# Mutating a minibinder against a Streptomyces VapC45 protein

The target is a VapC45 PIN like domain-containing protein from Streptomyces.

Target sequence: MRGLPPLRLFLDRSTNGDDFVKGVKRLCPDTVSIGERYGVRAAENVGDETWLAETAAEGRICVGADKKILSSSRPTEIAAVLKHRARYLVYANNNLRTVDQLRIFNGLLPDIRELTGTPGPWAYTMSQHGLILTTREELEQRLIRAAERMGMRPQG

Starting binder: MDEKEFKKAFIKLIKDIVEILPESNGGSIKDFRRFLKNARKFAKKYPDSEELEKEIDELEKELKKK

All structures and binding outcomes here are computed rather than measured, and may be mistaken.

## Candidate 1

What happens to binding when the starting binder carries I20V+E23V?

Result: Binding is predicted to deteriorate. I20, in the binder's first helix, rests against target A79, L82 and K83. The shorter valine loses A79, though it gains a backbone hydrogen bond to target R136. E23V removes a salt bridge to target R85, and binder D16 loses its bridge to K83. These losses seem to outweigh some new packing elsewhere. The starting binder remains the reference, the best design so far, on which each candidate is built.

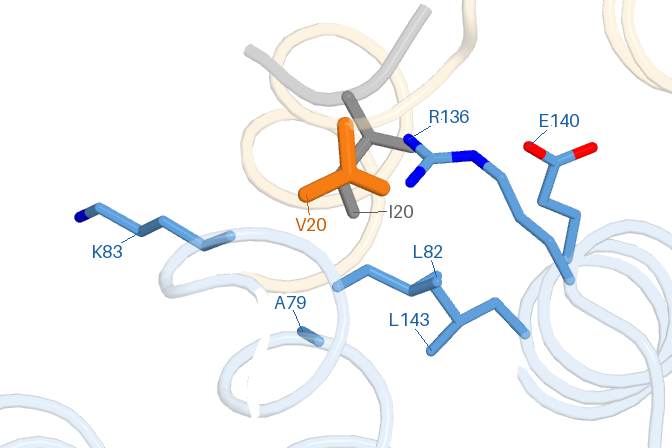
I20V near target A79, L82, K83 and R136, with the old side chain gray, the new one orange and target residues blue. Here and below, any dashes link polar atoms that lie close in one sampled model; the text follows the consensus of the predictions, so the two can differ.

## Candidate 2

Does the binder attach better after A9G+D16L?

Result: No, it is predicted to attach far less well. In the first helix, A9 grazes target M150, while D16 forms a salt bridge with target K83. No reliable bound structure emerges, so explanations are tentative: glycine may loosen the helix, and leucine cannot pair with a charge.

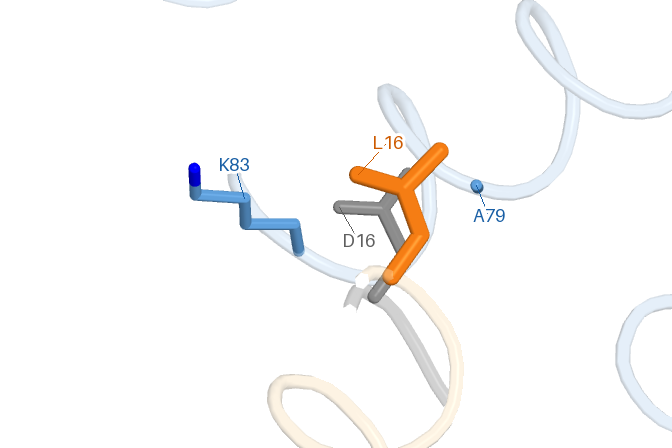
D16L beside target A79 and K83.

## Candidate 3

Is E19Y+E23V a good or a bad idea for binding?

Result: A bad idea, as predicted binding drops sharply. These first-helix glutamates pair with target K83 and R85, respectively. The candidate cannot be placed with confidence, plausibly because it gives up two negative charges facing a positive patch.

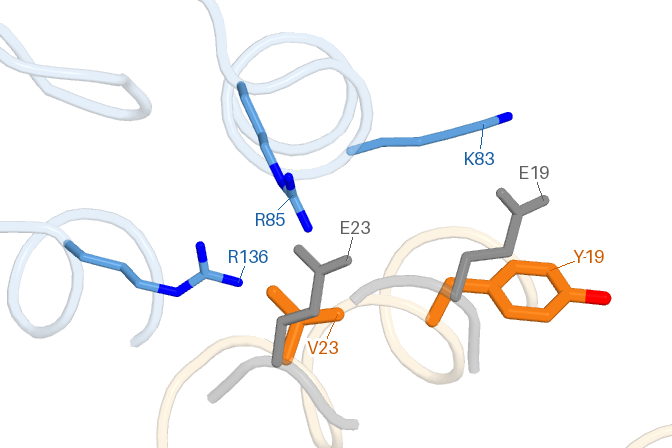
E19Y+E23V overlaid on the reference pose, near target K83, R85 and R136.

## Candidate 4

Where does I20V+F32Y belong: stronger binder, weaker binder or no change?

Result: A much weaker binder, by prediction. Valine trims the side chain that meets target A79, L82 and K83. Tyrosine adds a hydroxyl to a second-helix ring lying against target E140, L143 and I144. The bound arrangement is uncertain, and neither mutation can be blamed alone.

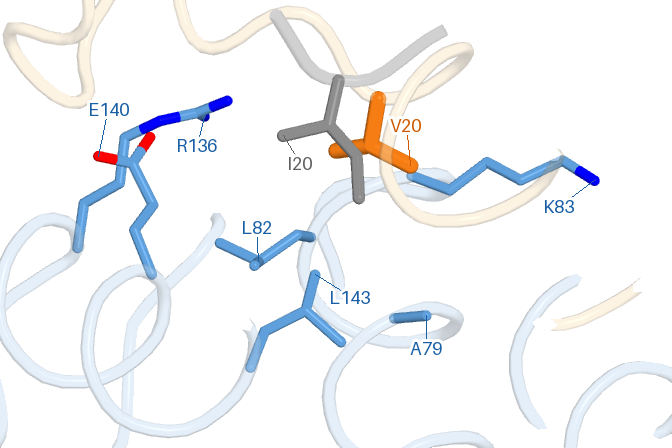
I20V overlaid on the reference pose, near target A79, L82 and K83.

## Candidate 5

How does binding respond to K12R+R34F?

Result: It is expected to weaken. Arginine at binder position 12 behaves like the lysine, bridging to target E49 while sitting near the like-charged target K83. In the second helix, R34F gives up a salt bridge to target E148 and finds no lasting contact, making it the likelier cause.

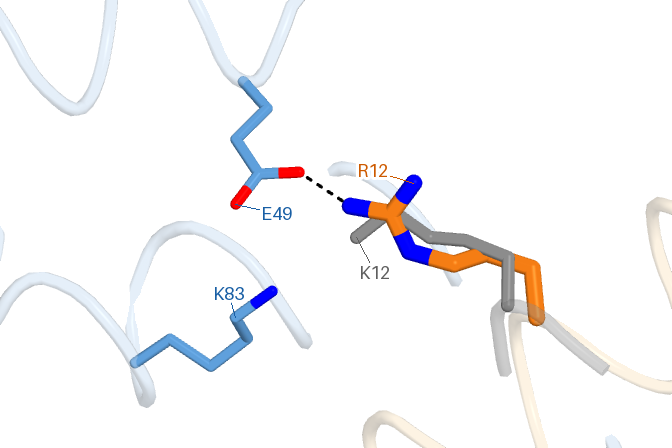
K12R with target E49 and K83.

## Candidate 6

Does F10H+E19D help the binder hold on?

Result: No, the computed hold is weaker. F10, in the first helix, covers target M150 and G151, whereas the more polar histidine keeps only M150. E19D preserves the charge but loses both packing and a salt bridge with target K83, suggesting that aspartate is too short.

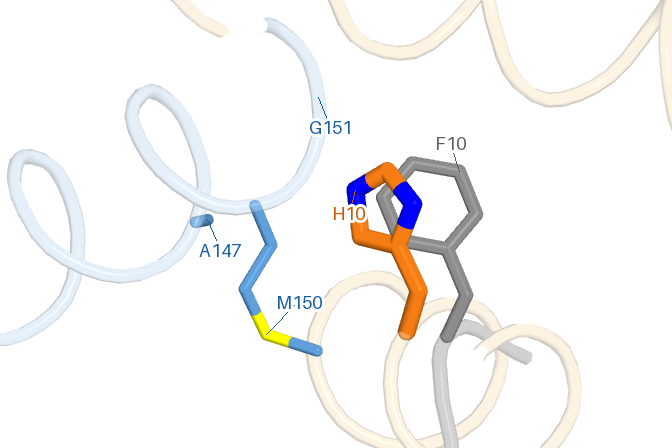
F10H near target A147, M150 and G151.

## Candidate 7

Is D16H+F42Y good or bad for binding?

Result: Bad, with a large fall in predicted affinity. Binder H16 still touches target A79 but lacks aspartate's bridge to target K83, and the bridge from binder K12 to target E49 also disappears. The second-helix ring at position 42 meets target G151 either way, so suspicion falls mainly on D16H.

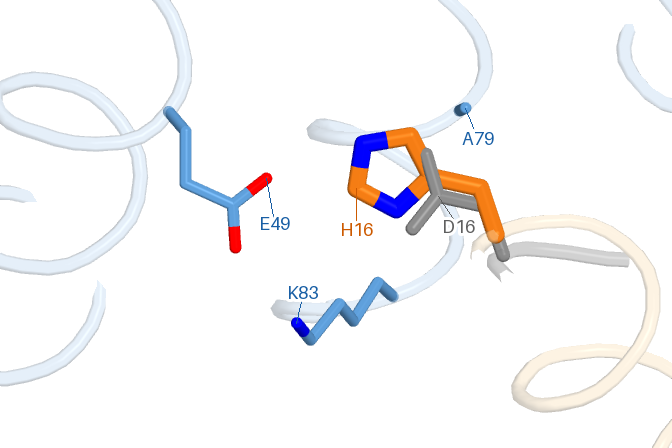
D16H among target E49, A79 and K83.

## Candidate 8

Does I20D+K45N make a stronger binder, a weaker one or neither?

Result: A far weaker one is predicted, with no dependable bound structure. Aspartate puts a charge where isoleucine met the nonpolar target A79 and L82, which is probably costly. K45N also shortens a second-helix side chain that hydrogen bonded to the backbone of target G151.

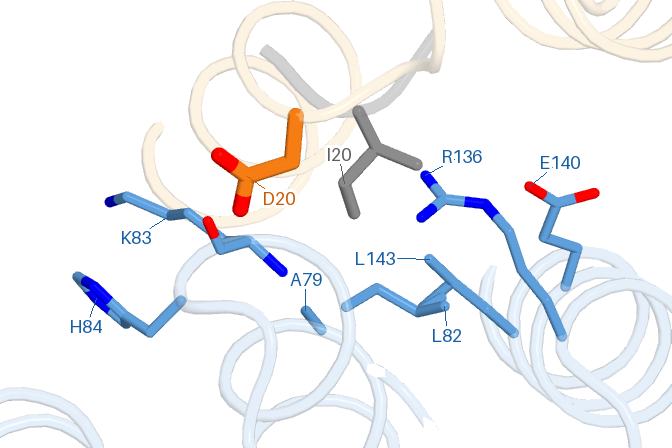
I20D overlaid on the reference pose, near target A79, L82, K83 and L143.

## Candidate 9

What becomes of binding with K12E+L13F?

Result: It is predicted to deteriorate severely. K12E reverses the charge that paired with target E49, and L13F puts a bulky ring where leucine met target A147. Repulsion and crowding are both plausible, but the modelled complex is too uncertain to show either.

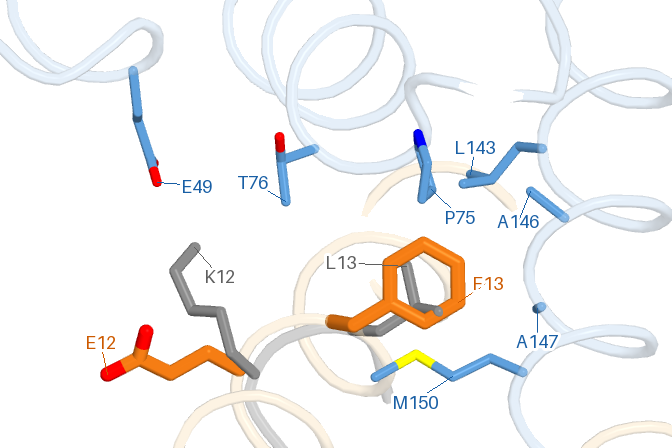
K12E+L13F overlaid on the reference pose, near target E49, P75, A147 and M150.

## Candidate 10

Is attachment any better after K45E+Y46H?

Result: Yes, the binder is predicted to attach better. At the end of the second helix, K45E loses its hydrogen bond to the backbone of target G151 and has no steady partner. In the adjoining loop, Y46H stays against target Q155 but loses its hydrogen bond there.

Elsewhere, binder D16 gains packing with target K83 and binder I20 a backbone hydrogen bond to target R136, while bonds to target Q141 vanish. These mixed changes do not clearly explain the gain. K45E+Y46H is carried forward as the new reference.

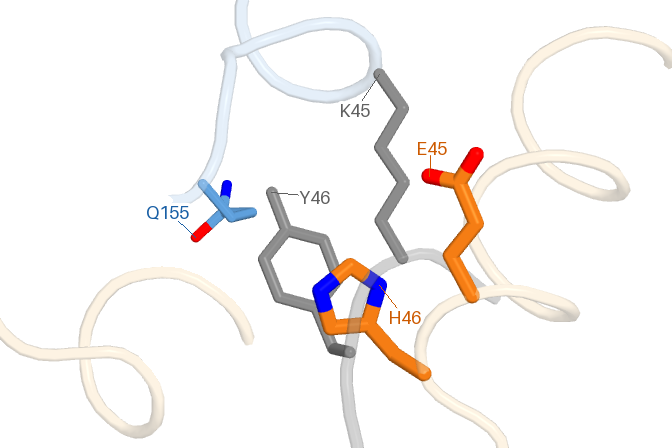
K45E+Y46H near target Q155, with the earlier binder overlaid on the new pose.

## Candidate 11

Would K12Y+F32Y be a good move or a bad one?

Result: A bad one, since computed binding falls steeply. Binder Y12 abandons the salt bridge to target E49 and makes no stable contact. Binder Y32 keeps the ring's packing against target E140 and I144 and adds a hydrogen bond to E140. Losing the lysine therefore looks the more damaging change.

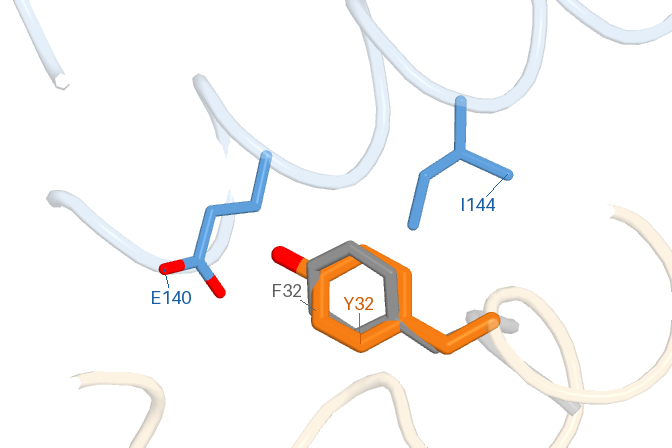
F32Y beside target E140 and I144.

## Candidate 12

Which describes A9G+E19Y: stronger, weaker or unchanged?

Result: Much weaker, according to the prediction. Binder position 9 still only brushes target M150. Binder Y19 lies against target K83 but cannot replace glutamate's salt bridge, and binder D16 loses its packing there. Lost charge pairing and a more flexible helix may both contribute.

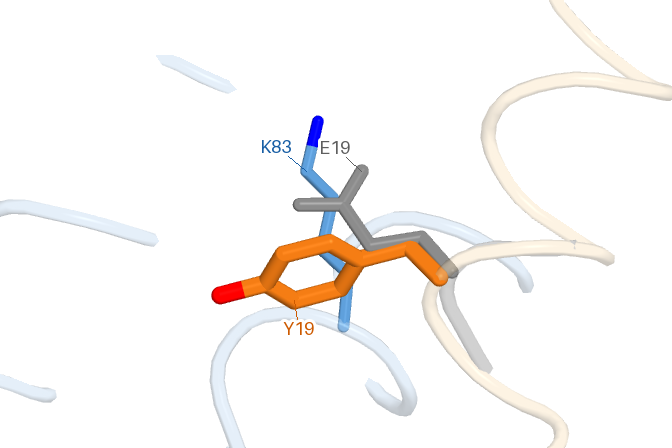
E19Y beside target K83.

## Candidate 13

What does D16L+F35W do to binding?

Result: Binding is expected to worsen greatly. Binder L16 touches target T76 and A79 but lets go of K83, and binder K12 loses its bridge to target E49. In the second helix, W35 covers target A147 and E148 as phenylalanine did. As with D16H, disrupted salt bridges are the likelier explanation.

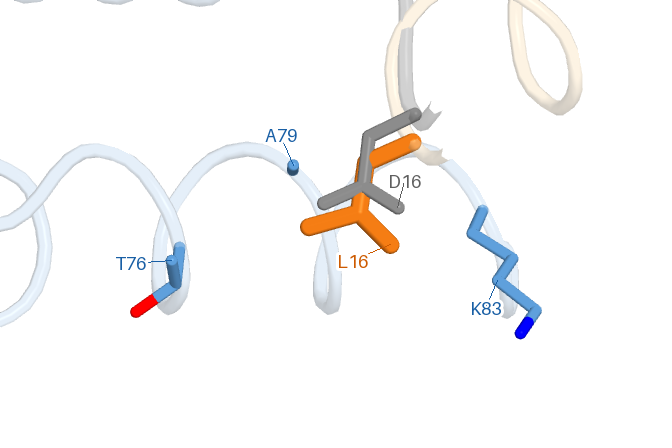
D16L with target T76, A79 and K83.

## Candidate 14

Does the binder grip the target better with F6R+F32Y?

Result: Yes, the predicted grip improves. F6, early in the first helix, lay against target M150 and R153. Arginine keeps the M150 contact and hydrogen bonds to the backbone of target M150, G151 and M152. A target helix ends here, where exposed carbonyls should suit a positive hydrogen bond donor.

Binder Y32 again adds a hydrogen bond to target E140. Candidate 11 shares F32Y yet fares poorly, so the accompanying mutation matters, but neither F6R nor F32Y is tested alone. Both join the reference.

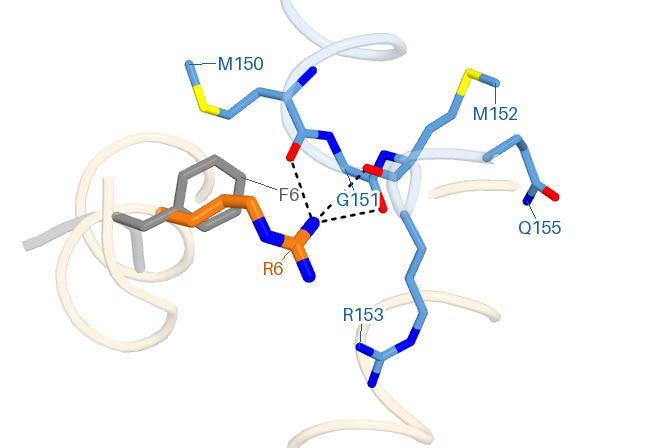
F6R near target M150, G151, M152 and R153.

## Candidate 15

Is F10L+F42V a good or a bad idea?

Result: A bad idea, with much lower predicted affinity. Both binder rings touched target G151, and F10 also met M150. L10 keeps these contacts and adds target A147 and M152, while V42 shifts to M152. However, binder R6 loses its bond to G151, and binder A9 and L13 leave M150. The larger rings may support the surrounding interface.

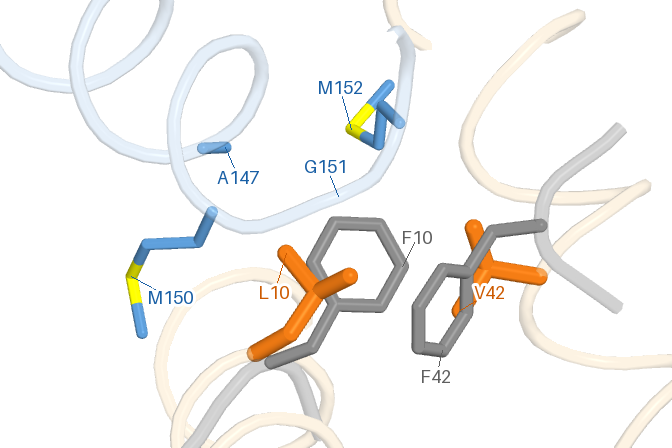
F10L+F42V around target A147, M150, G151 and M152.

## Candidate 16

Does I20V+R34G count as stronger, weaker or no change?

Result: Far weaker in the prediction, without a trustworthy bound structure. Valine again shrinks the side chain facing target A79, L82 and K83. Glycine removes the arginine that paired with target E148 and may destabilize the second helix. Their effects cannot be separated.

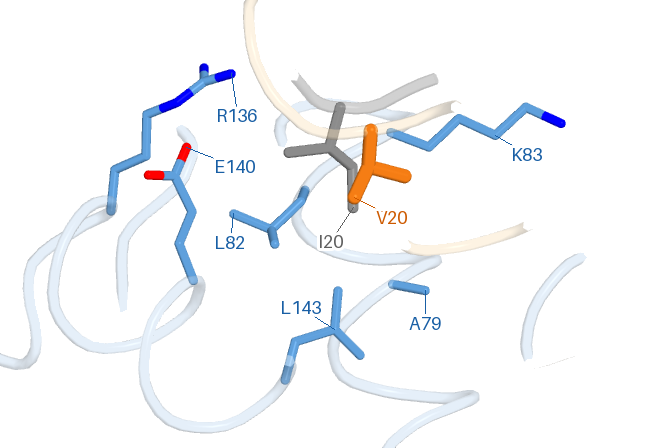
I20V near target A79, L82, K83 and R136.

## Candidate 17

How does binding fare with A9L+D31A?

Result: It is predicted to stay about level. Binder L9 touches target M150 as alanine did. In the second helix, D31A retains contact with target I144 but drops a hydrogen bond to target Q141. Bonds from binder R6 to target G151 and binder Y32 to target E140 also go, so these may be dispensable or offset by new packing of binder F10 against target A147. The reference is unchanged.

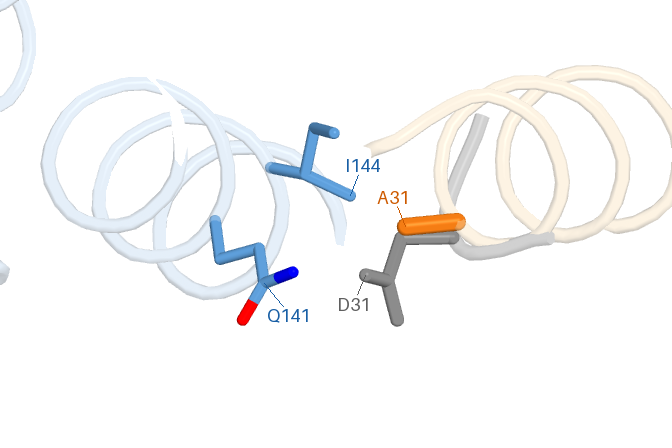
D31A beside target Q141 and I144.

## Candidate 18

Does L13G+E23V improve attachment?

Result: No, modelled attachment is far poorer, and the binder's placement is uncertain. Glycine removes the first-helix leucine nestled against target P75, A147 and M150, while valine cannot bridge to target R85. Lost nonpolar packing and lost charge pairing could each be responsible.

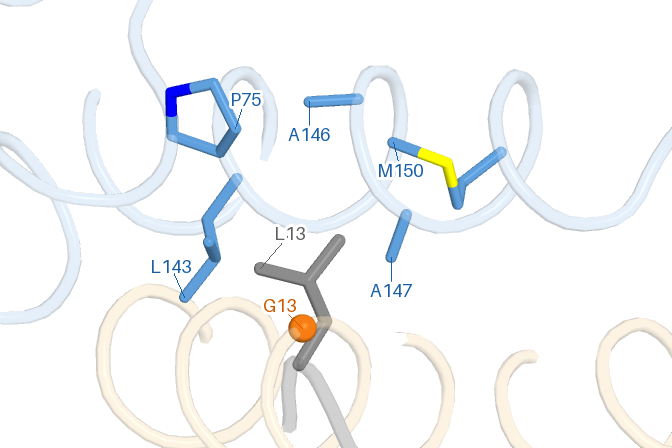
L13G overlaid on the reference pose, near target P75, A147 and M150.

## Candidate 19

Is R6Y+E23D good or bad for affinity?

Result: Bad, as expected affinity drops a long way. Binder Y6 touches target M150 and R153 but keeps only the M150 backbone bond, losing those to G151 and M152. Binder A9 and L13 also lose contact with M150. Since binder D23 still bridges to target R85, R6Y seems the likelier cause.

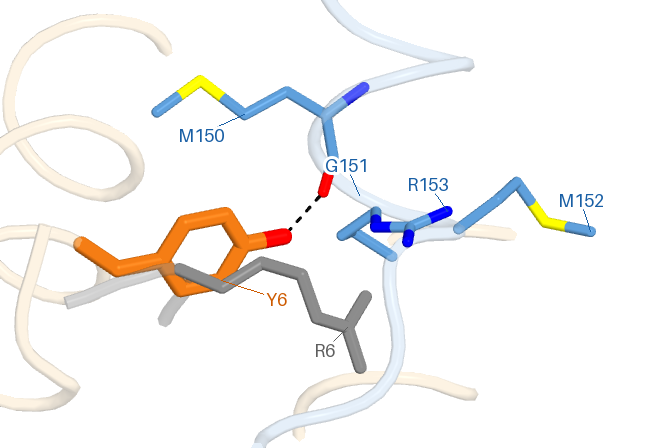
R6Y near target M150, G151, M152 and R153.

## Which design comes out best?

Candidate 14, carrying F6R+F32Y+K45E+Y46H, is predicted to bind far better than the starting binder. In its confidently modelled interface, binder E45 forms a salt bridge with target R153, a possible benefit of that charge reversal.

Final binder: MDEKERKKAFIKLIKDIVEILPESNGGSIKDYRRFLKNARKFAKEHPDSEELEKEIDELEKELKKK

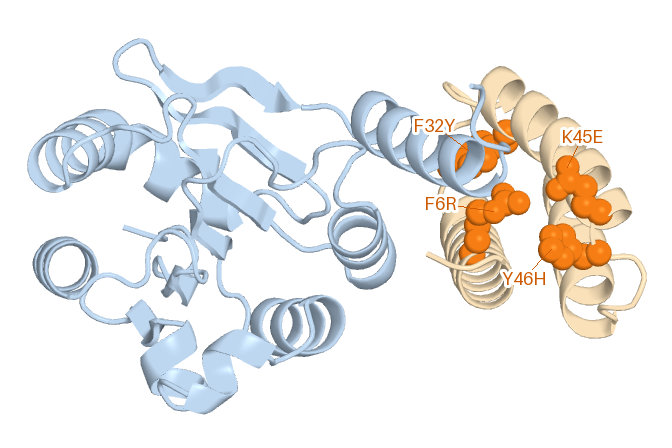
The final complex, with the target pale blue, the binder pale orange and the side chains of F6R+F32Y+K45E+Y46H as orange spheres.

## What does this target want from a binder?

The predictions favor a nonpolar center bordered by matched charges, although the mutations come in pairs and each position's role is inferred. Binder L13 and I20 supply substantial aliphatic side chains against target P75, A79, L82, A147 and M150. Aromatic rings at binder positions 10, 32, 35 and 42 line the target helix from E140 to G151.

Around them, the favored binder keeps acidic D16 and E19 for target K83, and E23 for target R85. Its basic K12 and R34 answer target E49 and E148. Arginine at binder position 6 bonds to the backbone where the target helix ends and is favored together with Y32, as is binder E45 together with H46. Binder positions 9 and 31 tolerate A9L+D31A.

The predictions discourage removing or reversing those paired charges, shortening binder E19, shrinking or charging binder I20, replacing binder F10 with smaller residues, and putting glycine in the helices.